Engineer: The target is a glyoxalase/bleomycin resistance protein/dioxygenase from Alphaproteobacteria: MPIQKLDHVNVRTTDLDTMIGFCERILGLKKGRRPGFDFPGAWMYAGDQAIVHLVGASEKLAEYRPDQQLEHYALSATGLADFLAHLRAEKVAYYCRVLPDFGIRQVNIFDPDGNHLHIDFPADEEADLSDYDGAS

The starting nanobody, numbered sequentially along its chain, is: QVQLVESGGGLVQAGGSLRLSCAASRSIASFYRMGWYRQAPGKQRELVADILKDGSTGYADSVKGRFTIARDNAKNTAYLQMNSLKPEDTAVYYCNAIKIRRGFVFLWGQGTQVTVSS

Structure prediction before any mutation:
Amino acid sequence: MPIQKLDHVNVRTTDLDTMIGFCERILGLKKGRRPGFDFPGAWMYAGDQAIVHLVGASEKLAEYRPDQQLEHYALSATGLADFLAHLRAEKVAYYCRVLPDFGIRQVNIFDPDGNHLHIDFPADEEADLSDYDGAS
Amino acid sequence: QVQLVESGGGLVQAGGSLRLSCAASRSIASFYRMGWYRQAPGKQRELVADILKDGSTGYADSVKGRFTIARDNAKNTAYLQMNSLKPEDTAVYYCNAIKIRRGFVFLWGQGTQVTVSS
């Protein structure tokens, strides 16, 4: 009985509309079909897969900490240079990492709730990997 | 306000070694990432090496195996050990750090010149 993939992450948020907007505008995910739960939420799709499940919450439980047990999640993508240009146009801060032994280049960002995620791109995609602080 | 100050740059012959230091004016124990960038005249600034708080390191292909990044929290300093230097390594080297306080806080040093003569 082999594990096939990570199916989804579940993320609680006190501002569901802002997080939906981030998933759509920044990550290119689409809000889609969701079971009829009796609590607020949204399922965000990459193609036919709801990979991010957002759940509305009345109170923020914790602020981000670098030593928290689940520190980030990661997504795979293509189109590194276009994605970095998009982040700059949207004024989303990021830093990059180069991991040649794993064949990837990482783009690290925070969502509006301060959750850390990174998007992994094939190492053969060339781009300007300079940091961007979101200001310019 | 935290300041980063680089030192250890200079002129060295090809095949030689230098050790760059990046001293912080406050504790680096909470710094999420420290790293080194370099910029040669007429070229884009490039990421050379980084080290995360958990000790994970990354290196550009052009320096892997020759350069080693380390951090010493007790001395509030990051180091870049540069061995087997080549003329192509000639650049201004910038120390960088990231703190996380409701998002990224980026810190930059003023840079230190490294010149590798053939």

Analyst: All structures and binding outcomes here are computed estimates, not measurements.

Engineer: What happens with phenylalanine in place of Arg102, in the binder's CDR3?

Analyst: It is predicted to impair binding. Arginine forms a salt bridge with target Glu63, which an uncharged ring cannot do. That loss may matter, though the variant has no reliable pose to inspect.

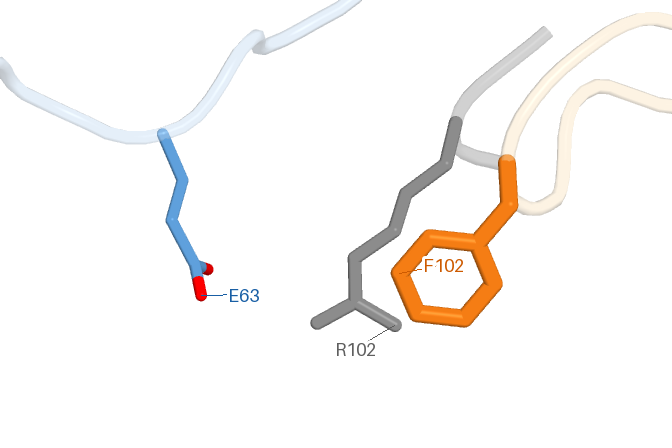
Phenylalanine in place of Arg102 near target Glu63, with the old side chain gray, the new one orange and target residues blue. Dashes in these pictures mark polar contacts in a single prediction; the text goes by what most predictions agree on, which may be fewer bonds.

Engineer: What about serine in place of Tyr59 in CDR2, with tyrosine in place of Phe104 in CDR3?

Analyst: Predicted binding is about the same, so neither is kept. Either residue at 59 only grazes target Val98 and Pro100. Tyr104 covers much the same patch as phenylalanine, including target Ala93, Tyr95 and Phe110, while trading Asn108 for Tyr94.

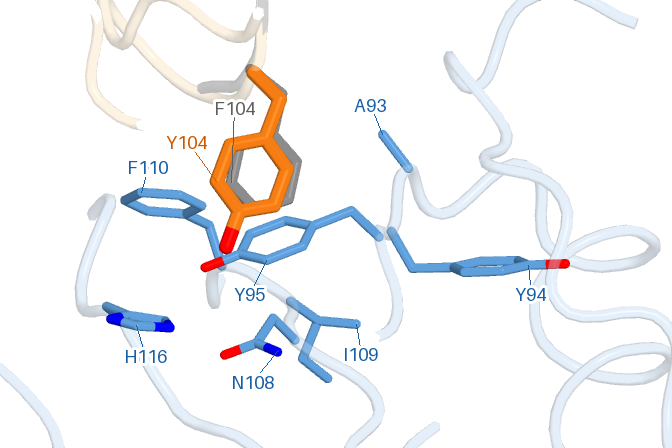
Tyrosine in place of Phe104, with target Ala93, Tyr94, Tyr95, Asn108 and Phe110.

Engineer: And isoleucine in place of Gly58, in CDR2?

Analyst: That is predicted to impair binding severely. Glycine lies just against target Arg97 and Val98, perhaps leaving no room for a branched side chain, but the variant's placement is too uncertain to confirm this.

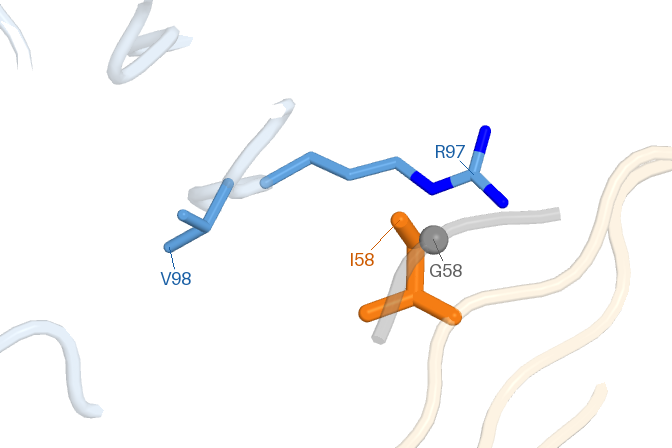
Isoleucine in place of Gly58, beside target Arg97 and Val98.

Engineer: Also in CDR2, how do arginine in place of Asp50 and tyrosine in place of Thr57 fare?

Analyst: Together they are predicted to impair binding greatly, and no dependable pose emerges. Asp50 forms a salt bridge with target Arg97, whereas Thr57 merely brushes Arg97 and Leu99. Repulsion between arginines is a likely cause, although the changes are not separated here.

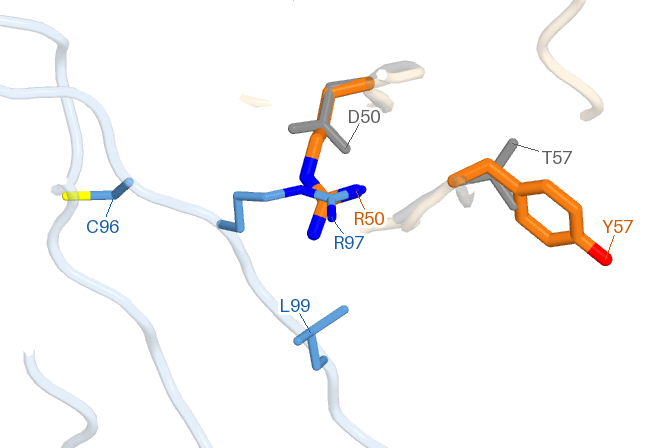
Arginine in place of Asp50 and tyrosine in place of Thr57, overlaid on the parent pose near target Cys96, Arg97 and Leu99.

Engineer: What about proline in place of Asp50, with leucine in place of Phe106 in CDR3?

Analyst: This pair is also predicted to impair binding sharply. Proline cannot form the salt bridge to target Arg97, and leucine lacks the ring that rests against target Asp131, Tyr132 and Asp133. With the pose unresolved, either loss could be responsible.

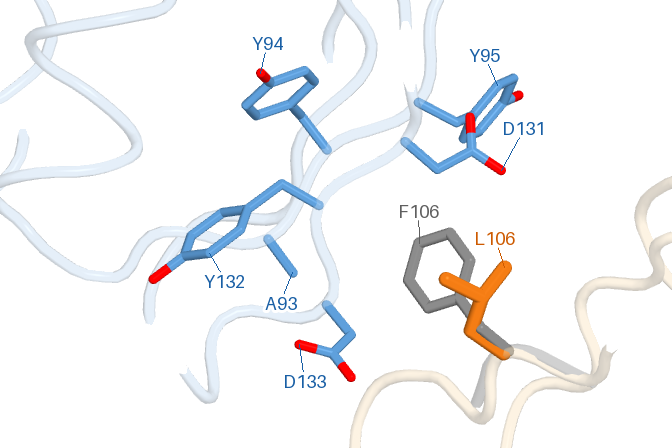
Leucine in place of Phe106, overlaid on the parent pose near target Asp131, Tyr132 and Asp133.

Engineer: What does methionine in place of Phe104 do alone?

Analyst: It is predicted to improve binding, and this variant becomes the parent sequence. Methionine retains target Ala93, Tyr95 and Phe110, adds Tyr94, and gives up Asn108 and Ile109. Binder Tyr32 also gains contact with target Pro66. A flexible hydrophobic chain may fit this largely aromatic patch more comfortably than a rigid ring.

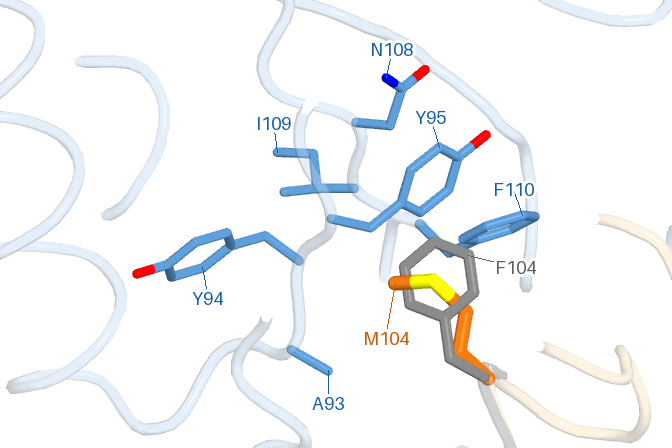
Methionine in place of Phe104, among target Ala93, Tyr94, Tyr95 and Phe110.

Engineer: And tyrosine in place of Phe106?

Analyst: The change is predicted to impair binding severely. Phenylalanine nestles against target Ala93, Asp131, Tyr132 and Asp133. The added hydroxyl may be crowded or costly to bury, though there is no trustworthy pose to show which.

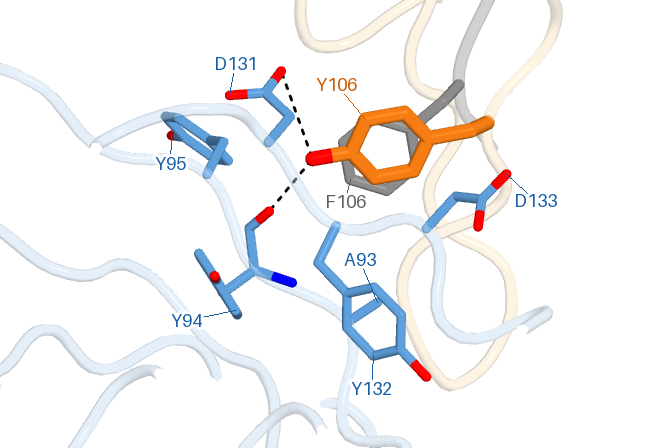
Tyrosine in place of Phe106, with target Ala93, Asp131, Tyr132 and Asp133.

Engineer: Within CDR3, what about phenylalanine in place of Asn96 and tyrosine in place of Met104?

Analyst: They are predicted to impair binding greatly, leaving the pose uncertain. Asn96 sits at the edge of target Asp131, where a large nonpolar ring may fit poorly. Tyr104 is tolerated in an earlier pairing, which casts suspicion on Phe96, but losing methionine's packing may contribute.

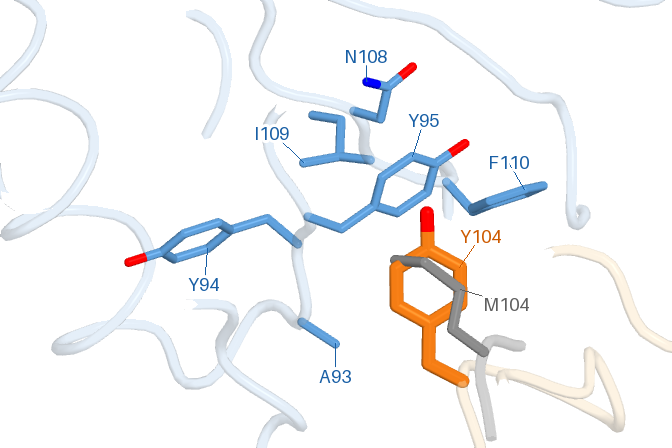
Tyrosine in place of Met104, near target Ala93, Tyr94, Tyr95 and Phe110.

Engineer: Suppose serine in place of Tyr59 returns, with valine in place of Ile100 in CDR3?

Analyst: That combination is predicted to improve binding, and both changes enter the parent sequence. The Ser59 backbone now hydrogen-bonds to the backbone of target Val98. Val100 keeps target Phe110 and exchanges Tyr64 for Pro66. Elsewhere, binder Tyr32 gains packing against target His116, while binder Asp61 leaves target Pro100. Smaller side chains may let the surfaces settle together, but the earlier Ser59 variant lacks that backbone bond, and neither change can take sole credit.

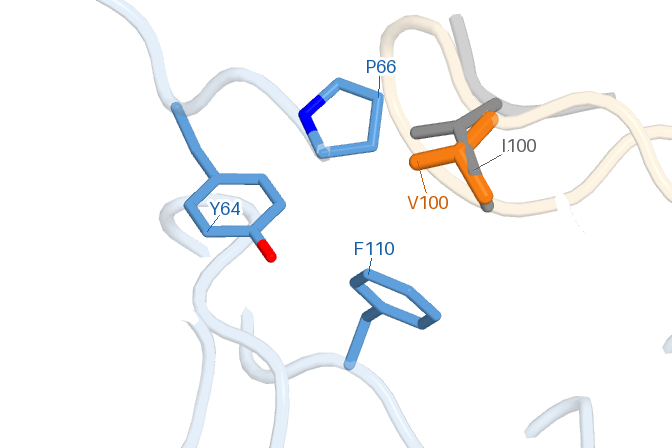
Valine in place of Ile100, with target Tyr64, Pro66 and Phe110.

Engineer: How about aspartate in place of Ser56 in CDR2, with phenylalanine in place of Met104?

Analyst: The pair is predicted to impair binding. Asp56 turns serine's side-chain hydrogen bond with target Arg97 into a salt bridge, and Phe104 adds target Asn108 and Ile109. Binder Asn96 and Phe106 gain contacts too, so the contacts do not explain the decline. It does agree with the earlier preference for methionine at 104.

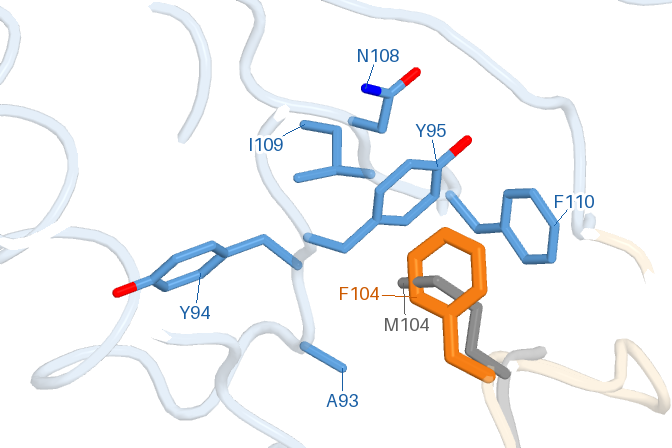
Phenylalanine in place of Met104, with target Tyr95, Asn108, Ile109 and Phe110.

Engineer: What follows from histidine in place of Tyr32 in CDR1 and isoleucine in place of Leu52 in CDR2?

Analyst: These are predicted to improve binding greatly, and both are carried forward. Tyr32 spreads across target Pro66, Glu71, Tyr95 and His116, hydrogen-bonding to Glu71 and His116. The smaller histidine concentrates on target Tyr95, with packing and a hydrogen bond. Ile52 lies against target Arg97, as leucine does. Binder Lys53 also gains packing with target Asp67, and binder Arg102 with target Tyr64, so the pair may help neighboring residues seat themselves.

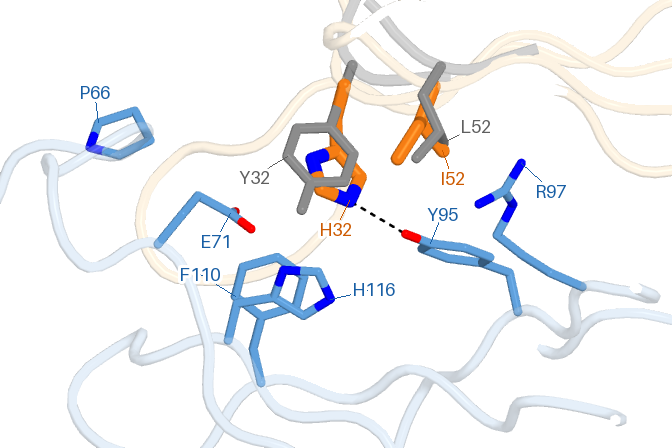
Histidine in place of Tyr32 and isoleucine in place of Leu52, with target Pro66, Glu71, Tyr95, Arg97 and His116.

Engineer: And proline in place of Ile52, with methionine in place of Arg102?

Analyst: This variant is predicted to impair binding. Proline still meets target Arg97, but may strain CDR2. Arg102 lies against target Tyr64 and Asp113 and hydrogen-bonds to the latter's backbone, whereas methionine only skims target Pro112 and Gly114. New packing by binder His32 and Val100 apparently does not compensate.

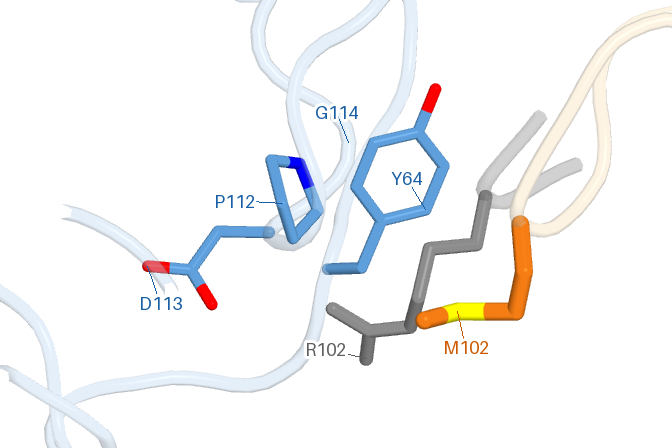
Methionine in place of Arg102, near target Tyr64, Pro112, Asp113 and Gly114.

Engineer: What about isoleucine in place of Arg33 in CDR1, together with aspartate in place of Ser56?

Analyst: They are predicted to impair binding sharply. Isoleucine touches target Tyr95 and Arg97 but cannot supply arginine's hydrogen bond to the target Cys96 backbone. Binder Lys53 and Arg102 also lose their recently gained packing. Asp56 again forms a salt bridge with target Arg97, yet both variants containing it decline, so the cost cannot be assigned to Ile33 alone.

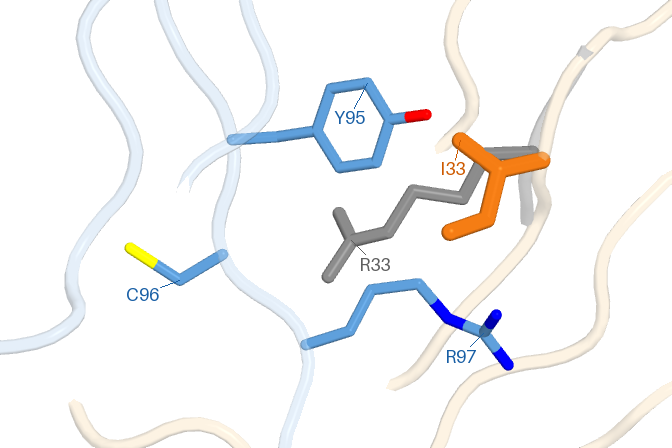
Isoleucine in place of Arg33, beside target Tyr95, Cys96 and Arg97.

Engineer: What if the only change is a return to leucine in place of Ile52?

Analyst: The reversal is predicted to impair binding. Both isomers rest against target Arg97, so the contacts offer no explanation, though branching nearer the backbone may fit better. This does isolate a predicted benefit of isoleucine when His32 is present.

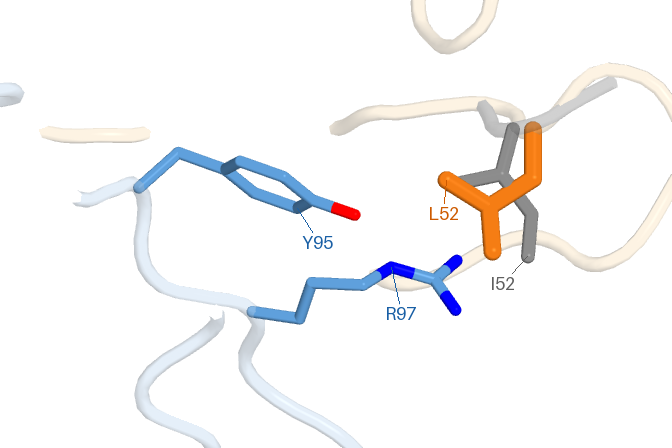
Leucine in place of Ile52, with target Tyr95 and Arg97.

Engineer: How do asparagine in place of Lys53 in CDR2 and lysine in place of Arg101 in CDR3 fare?

Analyst: Together they are predicted to impair binding. The short, neutral asparagine loses lysine's salt bridge to target Asp67. Lys101 preserves the charge but not the backbone hydrogen bond to target Tyr64, and binder Arg102 loses its packing there too. Either change could loosen the hold on this target loop.

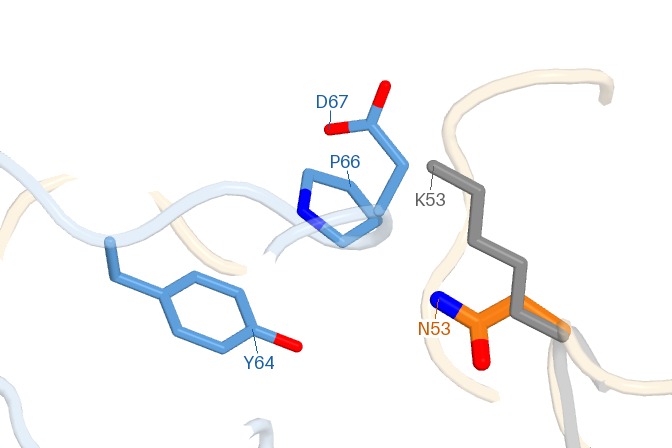
Asparagine in place of Lys53, near target Tyr64, Pro66 and Asp67.

Engineer: And tyrosine in place of Thr57 by itself?

Analyst: Predicted binding is essentially unchanged, and the parent sequence keeps threonine. Both residues make only glancing contact with target Arg97 and Leu99, though binder Lys64 loses its packing with target Pro100. This tolerance points toward Arg50 as the problem in the earlier pairing, albeit in a different parent sequence.

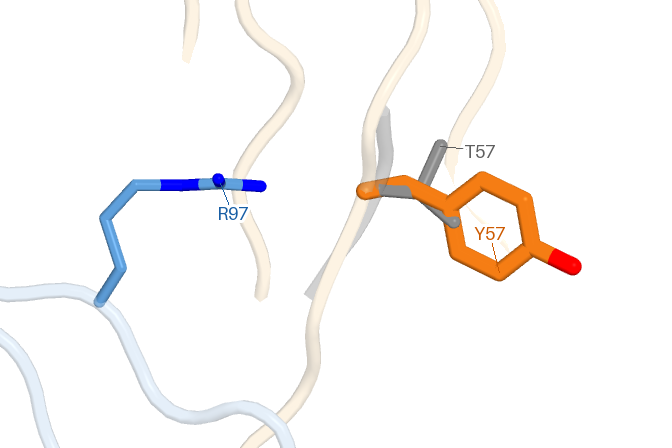
Tyrosine in place of Thr57, beside target Arg97.

Engineer: What about glutamate in place of Asp50, with valine in place of Met104?

Analyst: That pair is predicted to impair binding severely. Glutamate keeps the salt bridge to target Arg97, but valine loses target Tyr94 and Tyr95, and the binder shifts. Despite some new packing, hydrogen bonds to target Cys96 and Ser130 disappear, as does the salt bridge to Asp67. The longer acid, the shorter hydrophobic chain or both may pull the interface out of alignment.

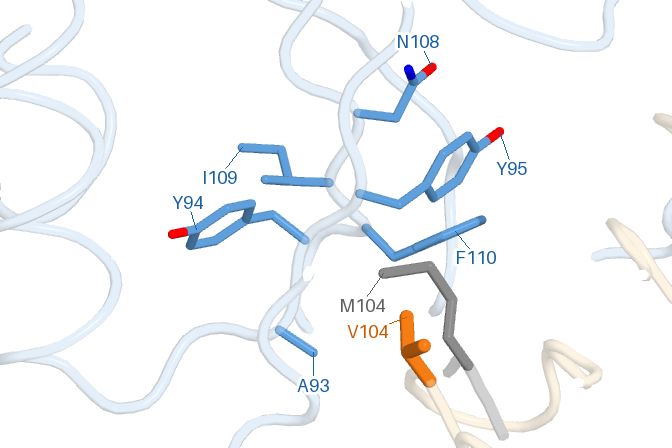
Valine in place of Met104, with target Ala93, Tyr94, Tyr95 and Phe110.

Engineer: Which design comes out best overall?

Analyst: It has histidine in place of Tyr32, isoleucine in place of Leu52, serine in place of Tyr59, valine in place of Ile100 and methionine in place of Phe104. Together these are predicted to improve binding greatly over the start, with a confidently modelled interface.

Its sequence is: QVQLVESGGGLVQAGGSLRLSCAASRSIASFHRMGWYRQAPGKQRELVADIIKDGSTGSADSVKGRFTIARDNAKNTAYLQMNSLKPEDTAVYYCNAIKVRRGMVFLWGQGTQVTVSS

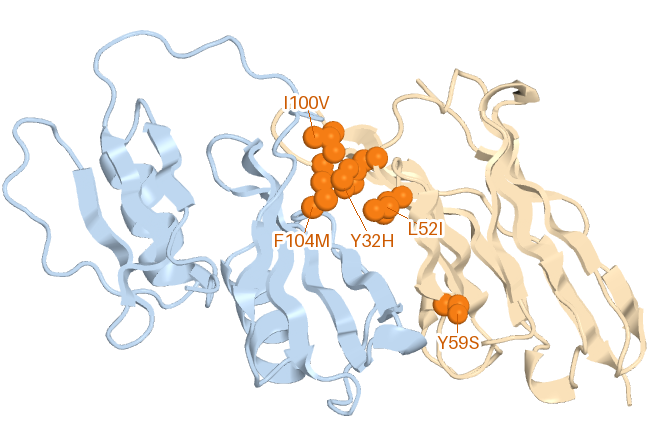
The whole final complex, with the target pale blue, the binder pale orange and side chains that differ from the start as orange spheres.

Engineer: What does this target want from a binder?

Analyst: The predictions favor a binder built around the target strand from Tyr95 to Val98. Binder His32 and Arg33 pack against target Tyr95 and supply hydrogen bonds along that strand. Acidic Asp50, branched Ile52 and small, polar Ser56 surround target Arg97, while binder Ser59 pairs its backbone with target Val98.

In CDR3, they favor flexible, hydrophobic Met104 on the patch around target Tyr95 and Phe110, compact Val100 nearby, and Phe106 against the target's Asp131 to Asp133 loop. Long, basic Lys53, Arg101 and Arg102 on the binder reach the target loop bearing Tyr64 and Asp67.

They argue against bulk at binder position 58, a hydroxyl on the ring at 106 and nonpolar residues at 102. Paired changes also caution against replacing Arg33, Asp50 or Ser56. Extra contacts alone are a poor guide, since a variant can gain packing and a salt bridge and still be predicted to bind less well.